Changes to a nanobody against a plasmid stabilization protein

Target, a plasmid stabilization protein from Pseudomonadota: MPSYRIEIAKQAQKQLRRLPVRVQENIAEKIAILGINPVNPGLDIKRLVNNPLGEFRLRVGNYRVIFNRDDTIRIIQIILIGHRKLIYK

Starting nanobody (VHH): QLQLVESGGGLVQAGGSLRLSCTASGSYVIMGWFRQGPGKEREFVAYISGSGDRKYYADSVKGRFTISRDNAKNTLYLQMNSLKSEDTAVYYCAAFQIFSEDNFVWGKGTRVTVSS

A model of the two together, with the target as the first chain:
Amino acid sequence: MPSYRIEIAKQAQKQLRRLPVRVQENIAEKIAILGINPVNPGLDIKRLVNNPLGEFRLRVGNYRVIFNRDDTIRIIQIILIGHRKLIYK
Amino acid sequence: QLQLVESGGGLVQAGGSLRLSCTASGSYVIMGWFRQGPGKEREFVAYISGSGDRKYYADSVKGRFTISRDNAKNTLYLQMNSLKSEDTAVYYCAAFQIFSEDNFVWGKGTRVTVSS
Repeated sequence: MPSYRIEIAKQAQKQLRRLPVRVQENIAEKIAILGINPVNPGLDIKRLVNNPLGEFRLRVGNYRVIFNRDDTIRIIQIILIGHRKLIYK
Repeated sequence: QLQLVESGGGLVQAGGSLRLSCTASGSYVIMGWFRQGPGKEREFVAYISGSGDRKYYADSVKGRFTISRDNAKNTLYLQMNSLKSEDTAVYYCAAFQIFSEDNFVWGKGTRVTVSS
């Protein structure tokens, strides 16, 4: 059952496009899975407590996807995508 | 412009098999199958990665359905074995486009009817 719509912020789209094609593909796959089932055990998700960037972090290798999730209207908003060393700065 | 065209649906007896095909007009990274039974919401069936090395199935079809792709032909397949009446649905090919307003693009569907 598809659970959530995916909305990807323009900043996150730009960040993704700058990455190597294989990384783009890996991240896109995980984002698709996130929309299909955000509790899929194959997803490496951590809740971010008191973090101004966003509510959750999805790990894809050395990369991070920062996203918010609204369970009432079933939307996942992708906010930032970047390398783990750079995304929190 | 992405276009997805499904084929291979039809009437089949319970326990039988069908193979669905979906031809895409372009090259896409993530493709999958969804279905909509009578009076039900569209539900996930299976997806496959761009290289074909990662596959994921809904629990209701695991062990009976096999997803595959032929990237040289831009074609996605769904082999459906041991069909049950519960599998009666319109089957939709889908592709995921990370850079689109509508991230999932859908075909028009192909009807599968499983009879006793």

The site is a largely helical, hydrophobic patch with charged edges. Binder F96 and I98 cover target A28 and I31, with F99 alongside, while binder F44, Y47 and F104 lie around target I33 and I36. Binder R54 forms a salt bridge with target E29. Numbering is sequential along each chain and follows no antibody scheme. All structures and effects on binding are a model's predictions, presumably reasonable but not measured.

The first mutant is F96Y, and its predicted engagement of the target wanes relative to the starting design. Binder F96 rests against target A28, I31 and A32, whereas tyrosine keeps only A32. The added hydroxyl probably fits poorly on this nonpolar surface. Gains elsewhere, including a hydrogen bond from binder N103 to the backbone of target I6, do not compensate.

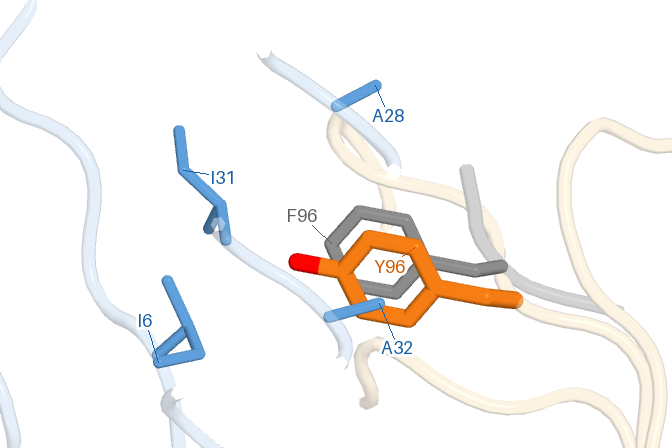
F96Y beside target I6, A28, I31 and A32, with the old side chain gray, the new one orange and target residues blue. In every panel, a dashed line is a polar contact in that particular model; the text counts only contacts that most of the models share.

The takeaway for I30L is that modelled binding holds steady. The side chain trades target A28 and E29 for A32, and binder Y47 picks up target I36. The exchange appears even, and I30 stays.

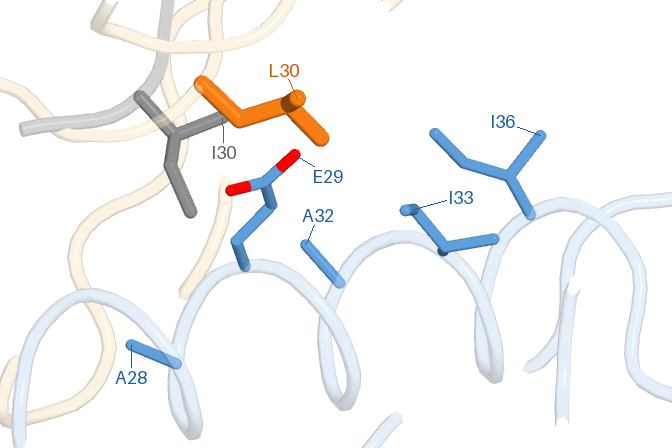
I30L with target A28, E29, A32, I33 and I36.

If I30V is introduced, binding is expected to stay about the same. Valine keeps target E29 and swaps A28 for A32, and binder Y47 again reaches target I36. Position 30 seems tolerant of modest differences in aliphatic shape. The starting design remains the running best.

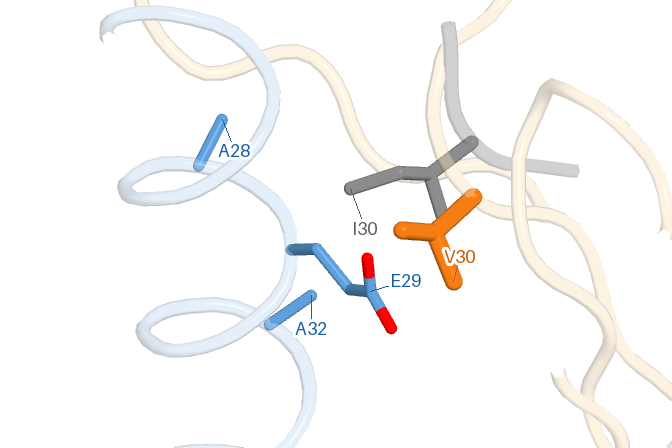
I30V with target A28, E29 and A32.

With F96V in place, predicted binding is weaker than for the running best. Valine touches target A32 but misses A28 and I31, and binder I98 loses target L16. A small branched group, though hydrophobic, probably cannot cover the surface that the ring does.

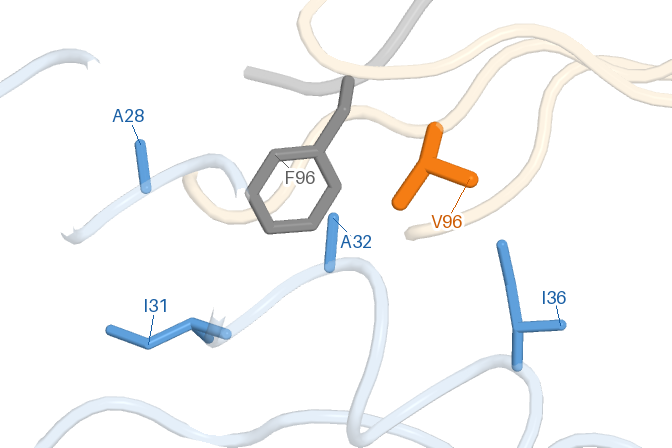
F96V with target A28, I31, A32 and I36.

Computed engagement by the I98W mutant falls sharply. Binder I98 nestles among target I8, L16, A28 and I31, a nonpolar cluster where strand meets helices. The model cannot place the mutant reliably, so there are no new contacts to read. The indole may simply be too bulky.

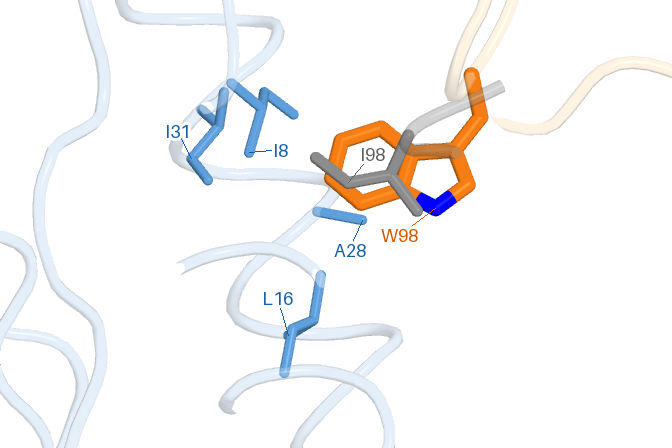
I98W with target I8, L16, A28 and I31.

For F96I, the takeaway is that predicted binding deteriorates greatly. No dependable bound arrangement emerges to compare with the ring's contacts at target A28, I31 and A32. Taken with the valine result, this suggests that position 96 needs a flat shape as well as hydrophobicity.

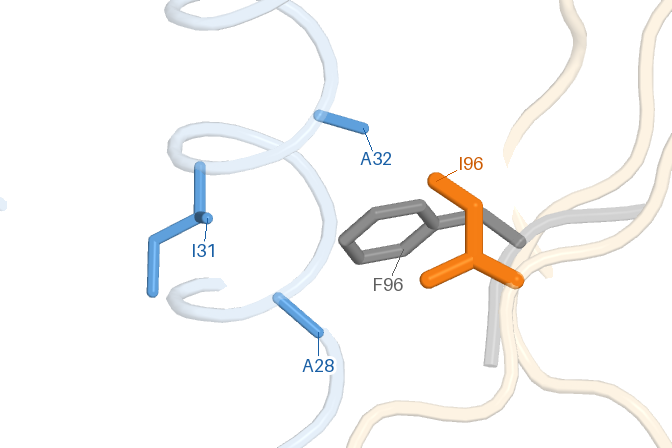
F96I with target A28, I31 and A32.

Introducing F99D is expected to weaken binding. Binder F99 lies against target Q13, L16 and R17, while aspartate only grazes Q13, and binder I98 loses target I31. A carboxylate might seem a natural partner for target R17, but no salt bridge appears. The lost ring packing is the likely cost.

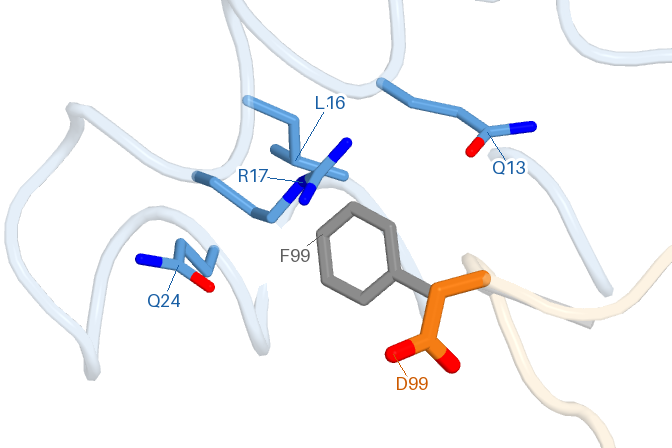
F99D with target Q13, L16, R17 and Q24.

With F99Y, modelled binding is about the same as for the running best. Tyrosine retains target L16 and R17, gives up Q13 and hydrogen-bonds to Q24. Having a polar partner may be why a hydroxyl is tolerated here. The change is not carried forward.

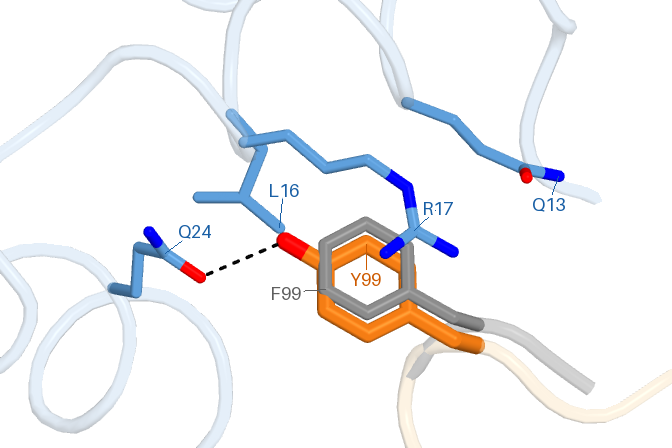
F99Y with target Q13, L16, R17 and Q24.

Predicted engagement by the F104Q mutant intensifies. Binder F104 touches target I36, whereas glutamine lies against target P2. Binder F96 gains target I6 and binder N103 hydrogen-bonds to that residue's backbone, although binder I98 loses target I31. Removing the ring may let this binder loop settle against the target strand. The mutant becomes the running best.

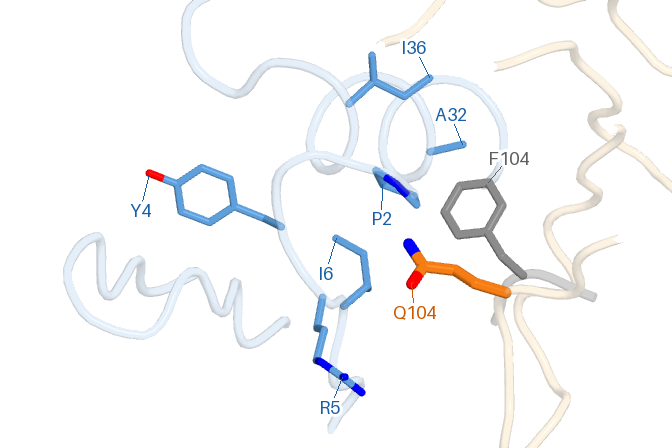
F104Q with target P2, Y4, R5, I6, A32 and I36.

The takeaway for F96Y, now on top of F104Q, is that computed binding deteriorates severely. Tyrosine keeps target I6 and A32 but loses I31. The hydroxyl again seems to keep the ring from seating against that helix residue.

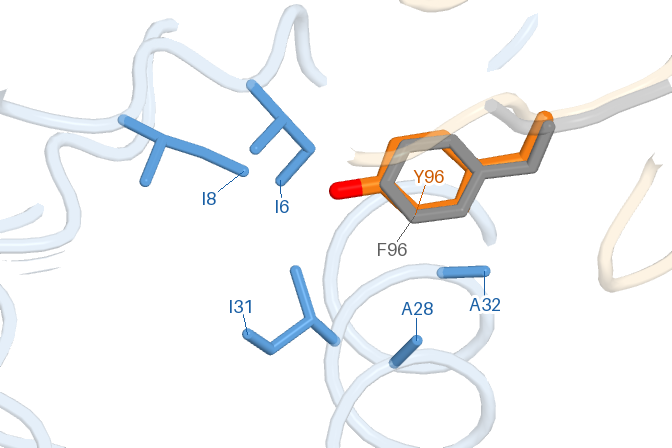
F96Y with target I6, I8, A28, I31 and A32.

If Y47N is introduced, binding is predicted to weaken greatly. In the running best, binder Y47 covers target I33 and I36, while asparagine merely brushes E29 and I33. Binder F34 and Q104 also lose target P2, and binder R54 loses its packing against target E29. A short amide is presumably a poor cover for the two isoleucines.

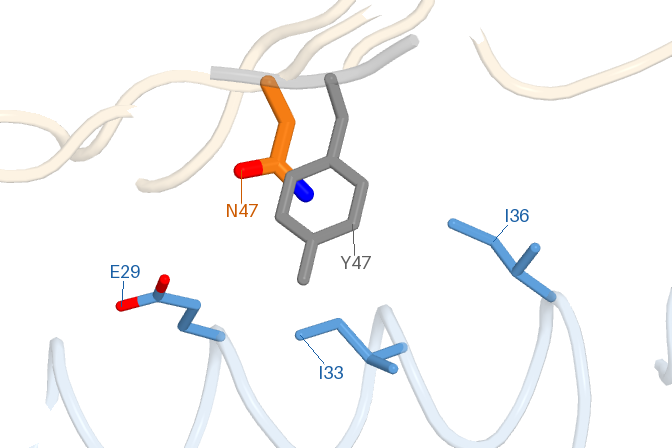
Y47N with target E29, I33 and I36.

With V29N in place, modelled binding is stronger than for the running best. Binder V29 has no consistent target contact at this stage, whereas asparagine rests on target A28. Binder Y56 gains target E29 and I33, while binder I30 loses target A32 and binder F34 and Q104 leave target P2. The amide shows no hydrogen bond to the target, so the benefit may come from a shift in how the nanobody sits. V29N is carried forward with F104Q.

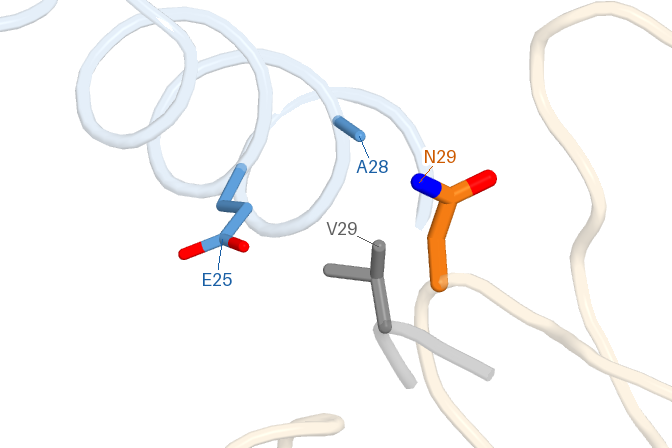
V29N with target E25 and A28.

When F96Y is added to this double mutant, predicted engagement drops steeply. Tyrosine hydrogen-bonds to the backbones of target Y4 and G35 and touches I6, A32, G35 and I36, but once more loses I31. Binder N29 leaves target A28, and binder R54 and Y56 lose packing against target E29. Satisfying the hydroxyl seems to pull the interface into a poorer arrangement, despite the new bonds.

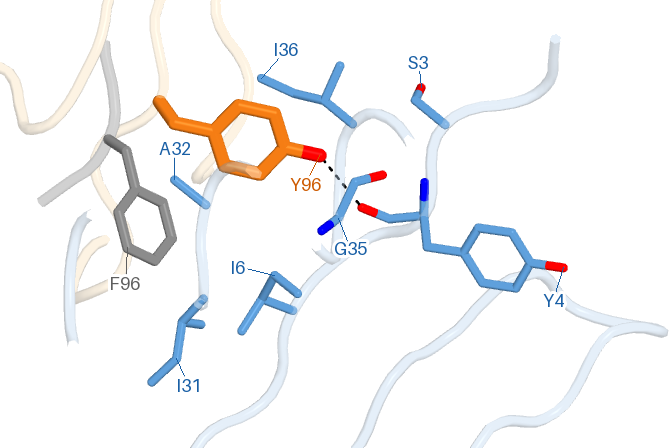
F96Y with target Y4, I6, I31, A32, G35 and I36.

For M31A, the takeaway is that predicted binding improves. Neither methionine nor alanine has a lasting contact with the target, and binder F34 loses target I36, so the contacts do not explain the gain. A smaller side chain might give neighboring binder residues room to settle. M31A joins the running best.

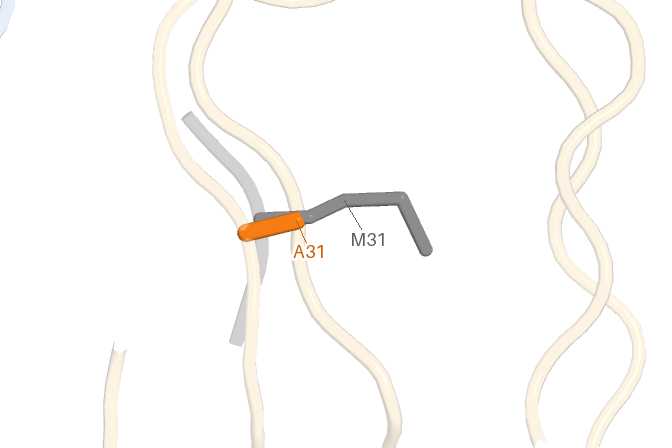
M31A, with no target residue close enough to be drawn.

If N103S is introduced, binding is expected to become much weaker. Serine, like asparagine, hydrogen-bonds to the backbone of target I6. Binder N29 loses target A28, while binder I30 and Y47 gain target A32. These differences do not clearly explain so large a loss, though making the bond with a shorter residue may displace the nanobody.

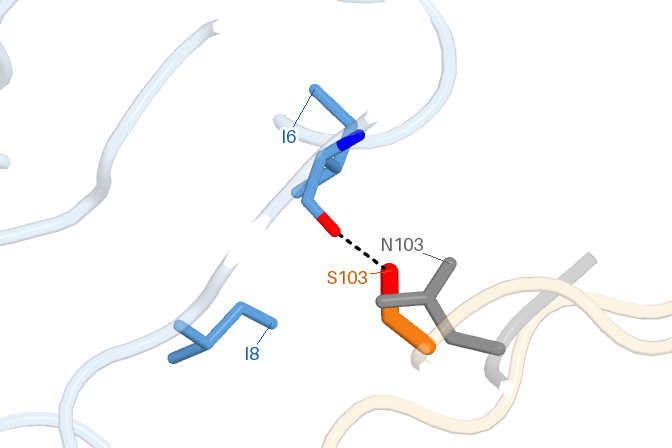
N103S with target I6 and I8.

With N103L, computed binding is far weaker than for the running best. Leucine lies against target I6 and I8, but the backbone hydrogen bond is gone. Binder F96 loses target I6, and binder N29 again loses target A28. Together with serine, this suggests that both the reach and the polarity of asparagine matter.

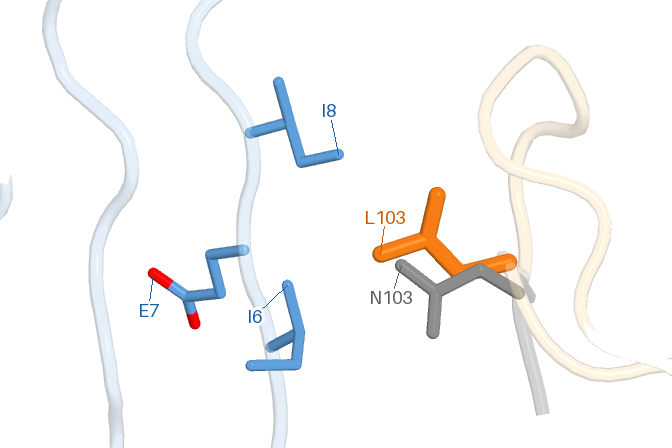
N103L with target I6, E7 and I8.

Predicted engagement by the S49T mutant persists essentially unchanged. Binder S49 only skims target E29, and threonine makes fuller contact. An extra methyl beside a charged residue probably adds little, and S49 stays.

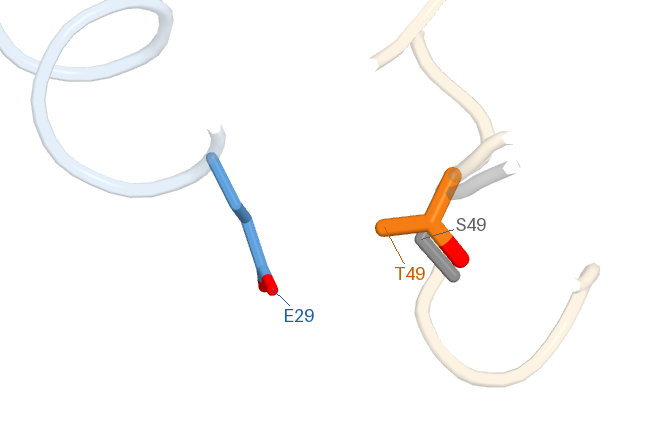
S49T with target E29.

The best design overall carries V29N, M31A and F104Q, and is predicted to bind far better than the start, with a confidently modelled interface. Its sequence: QLQLVESGGGLVQAGGSLRLSCTASGSYNIAGWFRQGPGKEREFVAYISGSGDRKYYADSVKGRFTISRDNAKNTLYLQMNSLKSEDTAVYYCAAFQIFSEDNQVWGKGTRVTVSS

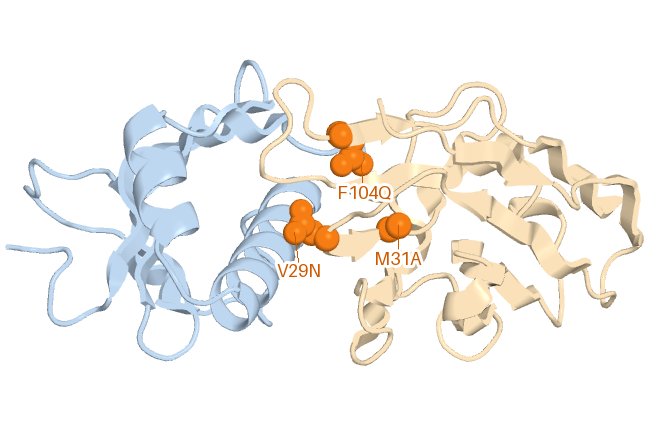
The whole final complex, with the target pale blue, the binder pale orange and side chains that differ from the start as orange spheres.

The predictions favor a closely fitted hydrophobic center for this target. That means phenylalanine at binder 96 against target I6, I31 and A32, isoleucine at binder 98 among target I8, L16 and A28, and tyrosine at binder 47 over target I36. Binder 99 takes either phenylalanine or tyrosine against target L16 and R17. Asparagine is preferred at binder 103, bonded to the backbone of target I6. At the edge, binder R54 and Y56 engage target E29 and binder E41 pairs with target R74, though no mutant tests these contacts directly.

Around that center, the predictions favor asparagine at binder 29, alanine at 31 and glutamine at 104, and tolerate conservative changes at 30 and 49. They argue against tyrosine or a branched aliphatic residue at binder 96, tryptophan's bulk at 98, short polar replacements for the rings at 47 and 99, and serine or leucine at 103.